# Replacements in a minibinder modelled against bacteriophage lambda head decoration protein D

The surface covered on bacteriophage lambda head decoration protein D comprised a set of strands and their bordering loops, where nonpolar side chains lay beside exposed backbone groups. Variants of a 66-residue helical minibinder were ranked against this site, each compared with the running best. All structures and changes in binding described here were predicted, and none was measured.

Target sequence: MTIQPISSSASYTADRSWLASLHGTDSIETITLDMSKFSAGTHYQVSTDTTQPYSRVLSGVPVGKITASGLYGPFNPAATDGTQNLAGLVFAESLFAPGQPRVPAALLWHGVVKAARVPGGIDTTKVTASVTGPQIRFI

Starting binder sequence: HHDDDLSTPLNRMEMRQRILTEFSIAAEEDDRGRARRLMRRYRRQIRRLGPPFQREFRRFFPEFFQ

In silico complex, binder last:
């Protein structure tokens, strides 16, 4: 079963309202998400369409790298597993099957982001500055 | 029709993500027939996305190149 493509202009308007500019979109990194760390409703939407079972990770979910595994989980400033450090945001919706433990995703690590539109929210006062980390300006 | 519109970085990134996610589902379900159909469907796009994407694709799905 395959998902029909979403038009790029409709996708940009509907799926990426958190993104303030296309700056940095040429340098997207591919990462692997650890889905055991993600929550329905907050980070991904379960299918409501009876013709296909796939969930979708929301565009704009902020993520951090889990030090032990090298996989990525939701940004959590209270964590100690590495996800307390923002690595970037999921750039595009990422489809996955029910129970799928690891999902490839596109990481935006450089750009301008509307903090108020980030799915699940983001407290930008908890984002630690880094010269070697992501280059994201929140507005 | 947008399947072949790789003229913009945004369209290229969306195609990359679609290909990776569809193949990841086939791998999760261990569905070799689906993987073969996806390869047939996306062969042109995989070629046009070029060597950087093709290296990523092999990294994520080494089992399809064994």
């Amino acid at each position: 079963m395959t998902i029909q493509p979403i038009s790029s202009s409709a996708s940009y308007t509907a799926d990426r309202s958190w993104l303030a500019s296309l700056h940095g979109t040429d340098s997207i990194e591919t990462i692997t998400l650890d889905m055991s760390k993600f929550s329905a409703g907050t980070h991904y939407q379960v299918s409501t369409d009876t013709t296909q079972p796939y969930s979708r990770v929301l565009s704009g979910v902020p993520v951090g790298k889990i030090t032990a595994s090298g996989l990525y989980g939701p940004f959590n400033p209270a964590a100690t597993d590495g996800t307390q450090n923002l690595a970037g945001l999921v750039f595009a919706e990422s489809l996955f099957a029910p129970g799928q433990p690891r999902v490839p995703a596109a990481l935006l690590w450089h750009g301008v982001v509307k903090a108020a539109r980030v799915p699940g929210g983001i407290d930008t006062t908890k984002v630690t500055a880094s010269v070697t980390g992501p280059q994201i300006r929140f507005i | 029709h947008h399947d072949d519109d790789l003229s913009t970085p945004l369209n290229r990134m969306e195609m990359r993500q679609r290909i990776l996610t569809e193949f990841s589902i086939a791998a999760e379900e261990d569905d070799r027939g689906r993987a073969r159909r996806l390869m047939r469907r996306y062969r042109r796009q995989i070629r046009r996305l070029g060597p950087p994407f093709q290296r990523e694709f092999r990294r994520f799905f080494p089992e399809f190149f064994q």

Helix 1 of the starting binder supplied most of the interface. At one end, binder L10 and M13 lay against target F91. In the middle, binder E14 formed a salt bridge with target R16, and binder Q17 hydrogen-bonded to the strands. Farther along, binder I25 met target Y54, L95 and F96.

## Helix 1 and the binder's periphery

Round 1 combined M13Q and I25A, which presumably made the binder inferior to the starting design in binding the target. Binder M13 had rested on target I28, F91 and A92, and binder I25 on the patch around target L95. The variant could not be placed reliably. A polar amide beside nonpolar residues and the loss of isoleucine's bulk were both plausible causes, but were not separated.

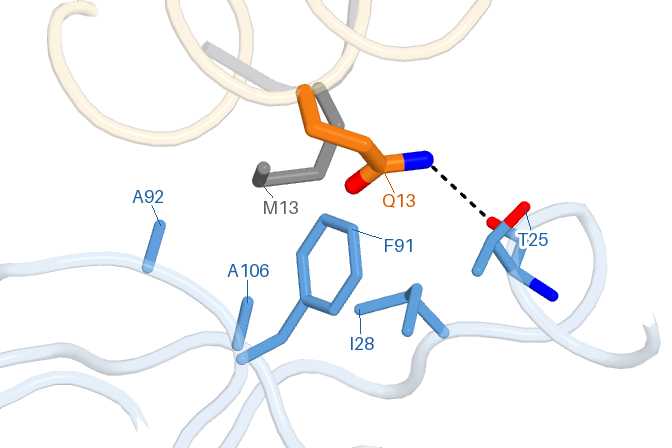
Binder M13Q, with the old side chain in gray, the new one in orange, and target residues including I28, F91 and A92 in blue. Here and below, any dashes link polar atoms that lie close in one sampled model; some don't hold up in repeat predictions, and the text doesn't count them.

Round 2 paired H2Y with R41V and was, by prediction, a non-event for binding. Neither residue at binder loop position 2 held a steady target contact. In helix 2, V41 packed against target P5, which R41 had only grazed, and binder R18, R37 and Y42 gained contacts with target Y12, I3 and P5, respectively. This peripheral packing apparently added little, and the pair was dropped.

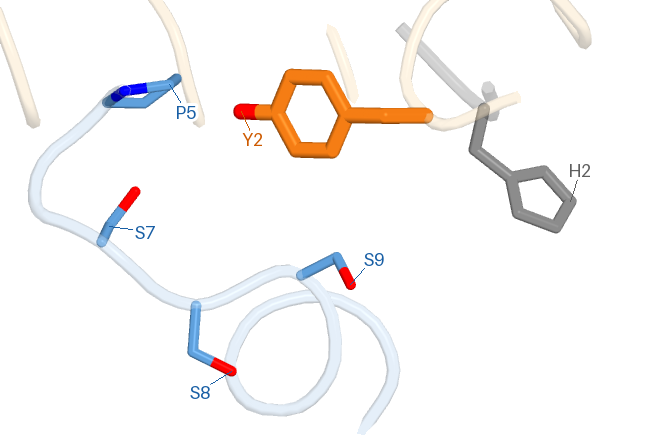
Binder H2Y, shown with target P5, S7, S8 and S9.

In round 3, H2Y alone was swapped into the running best and left predicted binding essentially unaltered. Tyrosine, like histidine, found no lasting partner on the target, so the larger ring presumably had nothing to contribute.

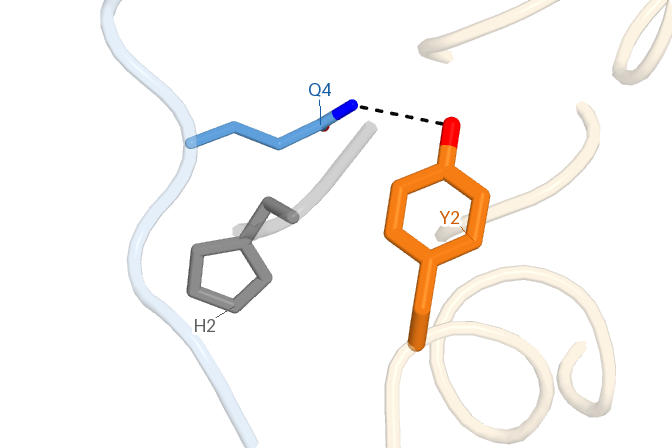
Binder H2Y near target Q4, with the old binder overlaid on the new pose.

The round 4 variant, E22S with E29L, had lower predicted affinity than the running best. In helix 1, E22 had made no persistent target contact, and E29 had only brushed target Y54 and A97. No dependable pose emerged for the variant, and these sparse contacts did not explain the decline. Serine's weaker preference for helices may have contributed.

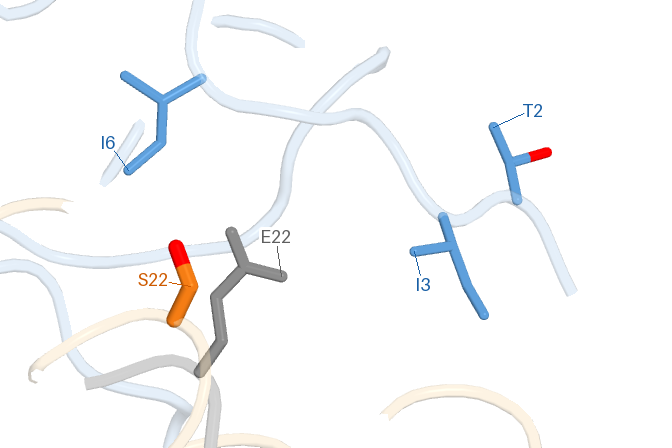
Binder E22S, shown with target T2, I3 and I6.

In round 5, the computed outcome of H2S for engagement of the target was no appreciable change. Serine stayed as disengaged as histidine and tyrosine had been, suggesting that side-chain size mattered little at this loop position. The starting design remained the running best.

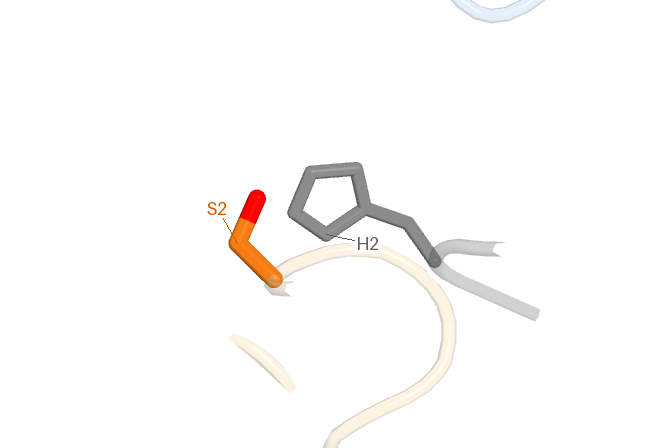
Binder H2S, with the old binder overlaid on the new pose and no target residue near enough to draw.

## The target's loops and strands

In round 6, the E28Y form was predicted to perform far better against the target than the running best. Binder E28, late in helix 1, had packed only against target Q100. Tyrosine spread across target A97, G99, Q100 and P101 and hydrogen-bonded to the G99 backbone. A broad ring probably suited this loop because glycine, alanine and proline offer exposed backbone and nonpolar surface, which a flexible, charged glutamate covers poorly. E28Y was carried forward.

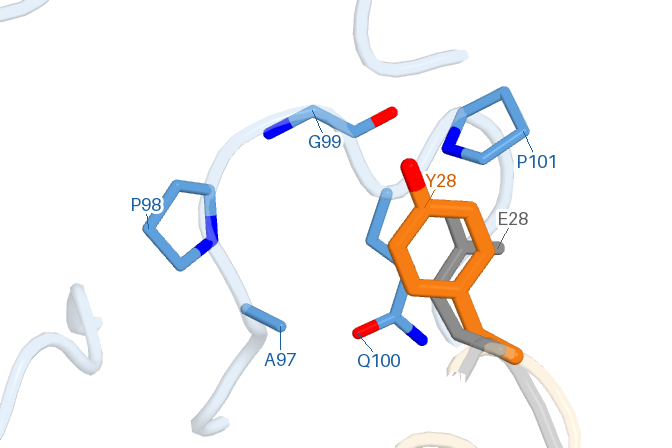
Binder E28Y beside the target loop from A97 to P101.

Round 7 introduced E14V and R34Q, which presumably left binding on par with the running best. Binder E14 had touched target Y12 and formed the salt bridge with target R16, which valine scarcely reached. In helix 2, Q34 lost the arginine's hydrogen bond to target Y54, while elsewhere binder L20 gained packing against target T30. Either these polar links were dispensable or their loss was offset. Neither replacement was kept.

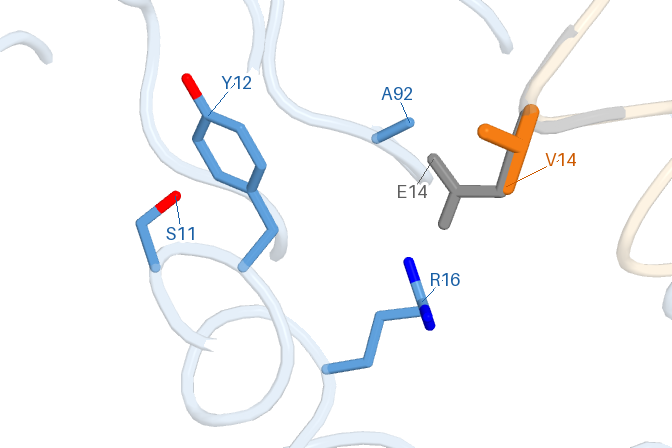
Binder E14V, shown with target S11, Y12, R16 and A92.

Round 8, combining D4G and R18W, amounted to a loss for predicted binding. Binder loop position 4 had no steady target contact in either form. In helix 1, R18 had both packed against and hydrogen-bonded to target Y12, whereas tryptophan lay against target S9 and Y12 without that bond. Binder M13 also lost contact with target A106. The bulky ring may have disturbed the seating of the helix, although added flexibility from glycine could not be excluded.

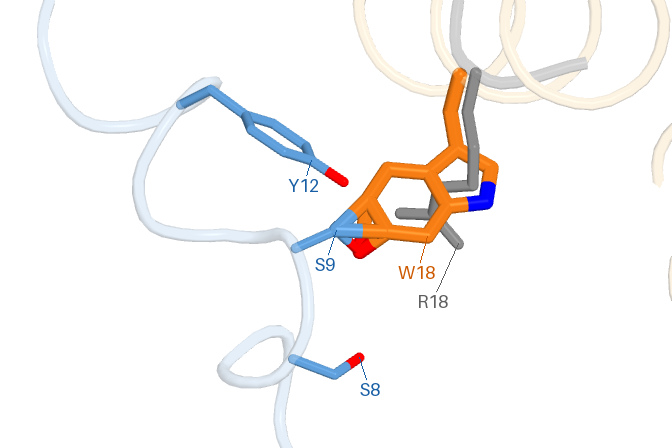
Binder R18W, shown with target S8, S9 and Y12.

In round 9, Q17N and F60R were swapped into the running best and boosted predicted binding. Binder Q17 had packed against target A92 and A105 and hydrogen-bonded to S94 and the backbone of P104 and A106. The shorter asparagine bonded to the backbone of target E93 instead. In helix 3, R60 exchanged phenylalanine's packing against target T30 and P104 for a hydrogen bond to target T32, and binder E56 lost its bond to target T30. The new polar contacts may have fitted the strands better, but neither replacement could be credited alone. Both were carried forward.

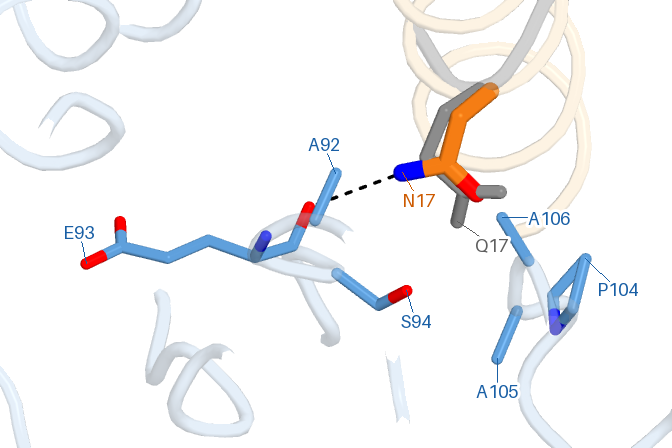
Binder Q17N among target A92 to S94 and P104 to A106.

## Along the face of helix 1

The round 10 variant, E14Q with R18F, had far lower predicted affinity than the running best. The salt bridge from binder E14 to target R16 dwindled to a glancing contact. Binder R18 had no steady partner in this background, F18 only skimmed target S7, and the pose shifted. Because the salt bridge had been lost without penalty in round 7, its removal seemed an incomplete explanation. An aromatic residue at position 18, as in round 8, was a possible but unisolated cause.

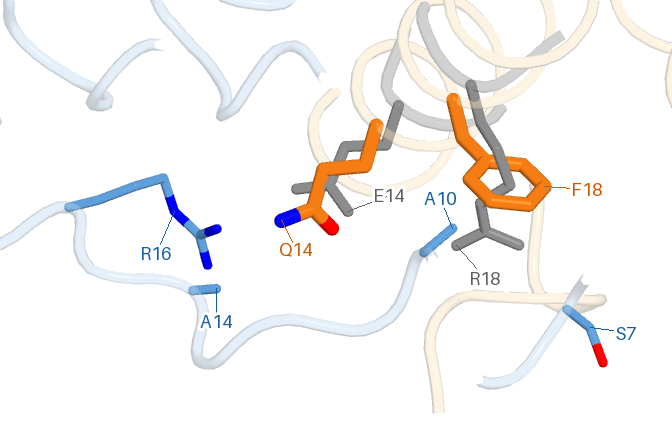
Binder E14Q and R18F, shown with target S7, A10, A14 and R16.

In round 11, P9L brought no real change in modelled engagement of the target. At the start of helix 1, proline had rested against target D26, and leucine lay against target G24 and T25 instead. One loop contact apparently substituted for another of similar value, and proline was retained.

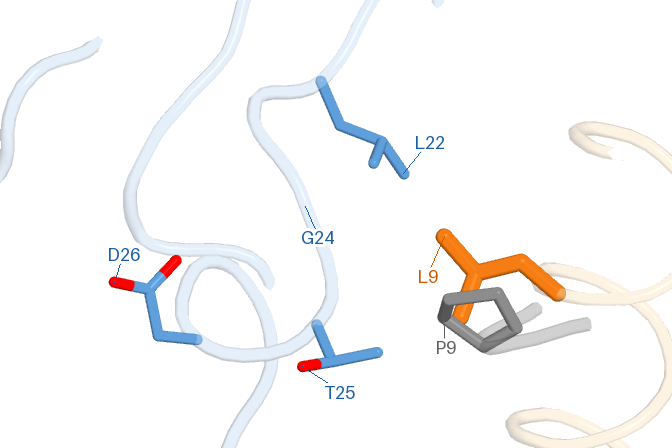
Binder P9L, shown with target L22, G24, T25 and D26.

In round 12, the S24N form was predicted to perform worse against the target than the running best. Binder S24 had hydrogen-bonded to target Q100 and packed against P104. Asparagine kept that packing and bonded to the backbone of target R102, while the link to Q100 now ran through the binder's backbone. The small hydroxyl probably fitted this close approach to the target better than a longer amide, even one with a new partner.

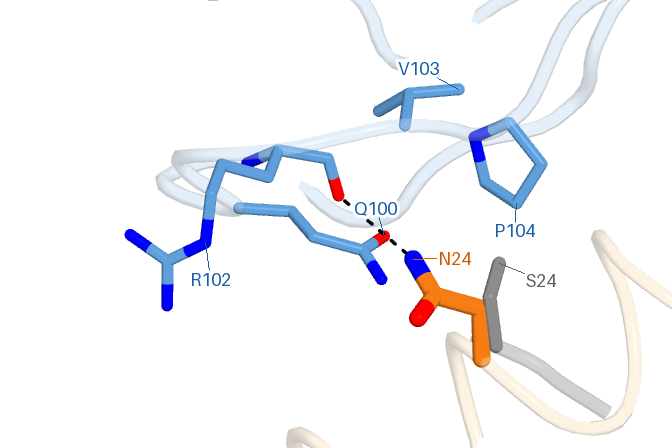
Binder S24N, shown with target Q100, R102, V103 and P104.

Round 13 combined L10A and M13A, which presumably made the binder superior to the running best in binding the target. Binder A10 still touched target F91, and binder A13 kept target I28 and F91 while giving up methionine's contacts with A92 and A106. The pose shifted, and binder N17 gained packing against target A105. Small, helix-favoring side chains may have let the helix settle more comfortably on the strands. Their separate contributions were unresolved, and both were carried forward.

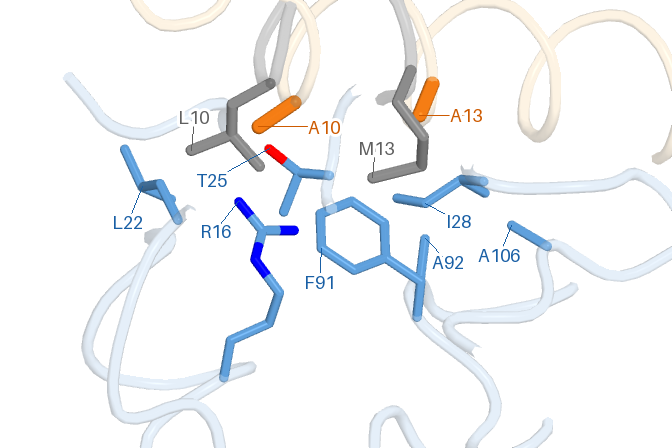
Binder L10A and M13A, with target residues including I28, F91, A92 and A106.

Round 14 tested E29Y, which appeared neutral for predicted binding. In the running best, binder E29 now hydrogen-bonded to and packed against target Y54. Tyrosine lay against target A97 instead, and the binder shifted position. The new packing seemingly did no more than balance what was lost, so glutamate stayed.

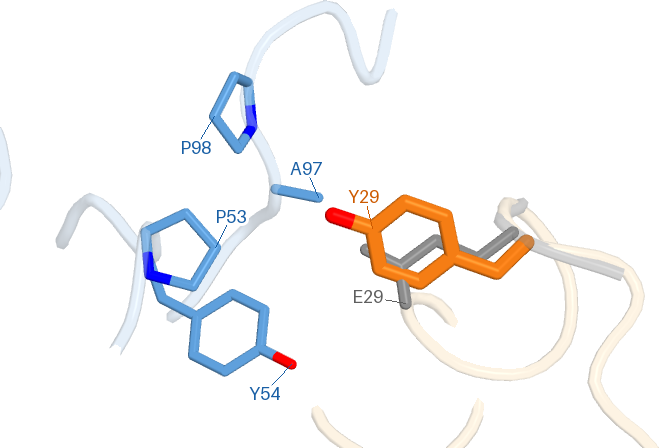
Binder E29Y, shown with target P53, Y54, A97 and P98.

## The rim and centre of the interface

In round 15, T8K and R41I were swapped into the running best without noticeably altering predicted binding. Binder loop position 8 had no stable contact before or after. In helix 2, I41 reached target P5 where arginine had been unengaged, and binder A10 gained contact with target T25. As with valine in round 2, a nonpolar side chain against P5 brought no evident benefit, and the pair was set aside.

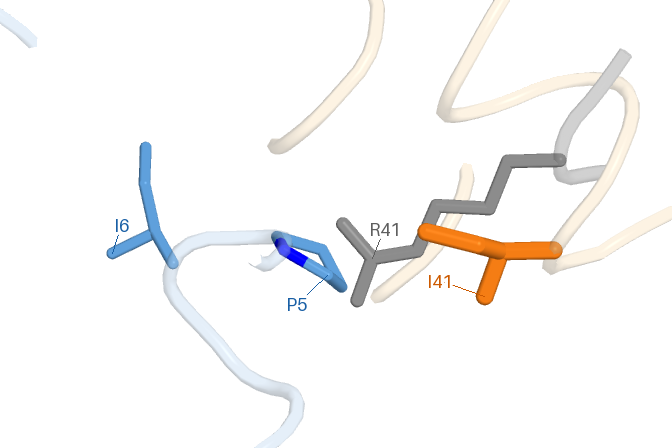
Binder R41I, shown with target P5 and I6.

The round 16 variant, N11D with N17Y, had far lower predicted affinity than the running best. Binder position 11, in helix 1, lacked a steady target contact in both forms. Binder N17 had hydrogen-bonded to target S94 and the backbone of E93 and A106, and packed against A105 and A106. Tyrosine kept that packing and added target I28 and T30, but its hydrogen bonds went to target E29 and T30. Binder A10 lost target F91, and binder L20 lost target T30. The ring probably disrupted a compact polar network and crowded neighboring contacts, although the new charge at position 11 may also have mattered.

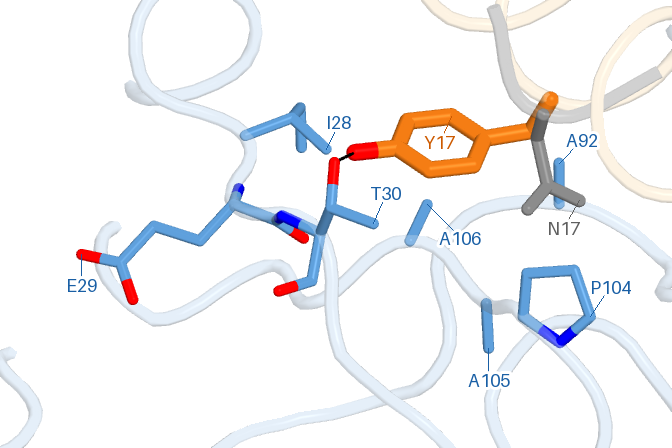
Binder N17Y, with target residues including I28, E29, T30, A105 and A106.

In round 17, the computed outcome of D5E with Y28F for target engagement was essentially no change. In the binder's opening loop, D5 had been unengaged and E5 merely grazed target Y12. Binder F28 preserved the packing against target A97, G99, Q100 and P101 but lacked the hydrogen bond to G99. This suggested that the ring, more than its hydroxyl, accounted for the advantage of tyrosine. The pair was not adopted.

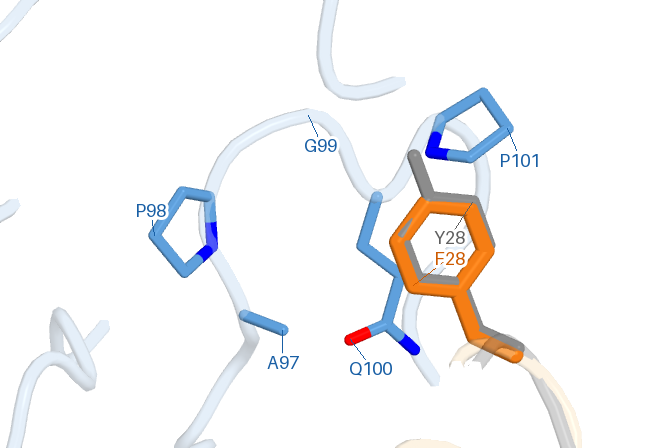
Binder Y28F beside the target loop from A97 to P101.

## The interface as a whole

The best design overall came from round 13 and carried L10A, M13A, Q17N, E28Y and F60R. It ranked far above the starting design in predicted binding, and its interface was modelled with confidence.

Final binder sequence: HHDDDLSTPANRAEMRNRILTEFSIAAYEDDRGRARRLMRRYRRQIRRLGPPFQREFRRRFPEFFQ

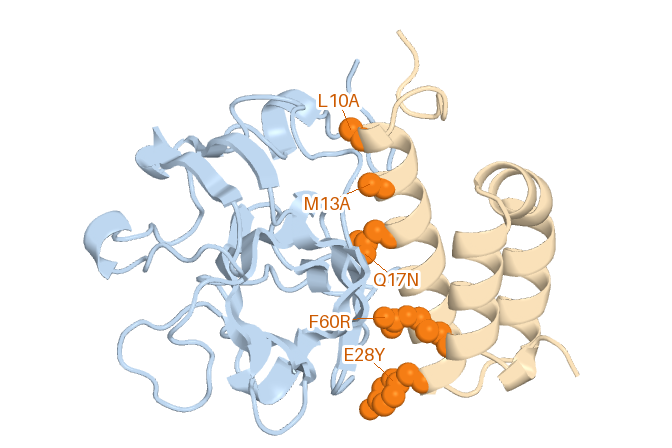
The whole final complex, with the target in pale blue, the binder in pale orange and side chains that differ from the start as orange spheres.

The predictions favored a binder helix seated along the target's strands, with an aromatic ring at binder position 28 covering the target loop from A97 to P101. That ring had the clearest support, and serine over asparagine at binder position 24 was also established by a single replacement. Alanines at binder positions 10 and 13, facing target F91, were favored as a pair. So were asparagine at position 17, bonded around target S94, and arginine at position 60, reaching target T32. Binder L20, T21 and I25 supplied further packing, although none was tested alone.

The predictions disfavored variants with aromatic residues at binder positions 17 or 18, as well as M13Q with I25A and E22S with E29L, all on evidence from paired replacements. Changes at binder positions 2 and 9 and extra packing against target P5 made little difference. Overall, the models favored aromatic bulk against the target's A97 to P101 loop and compact side chains where helix 1 crossed the strands.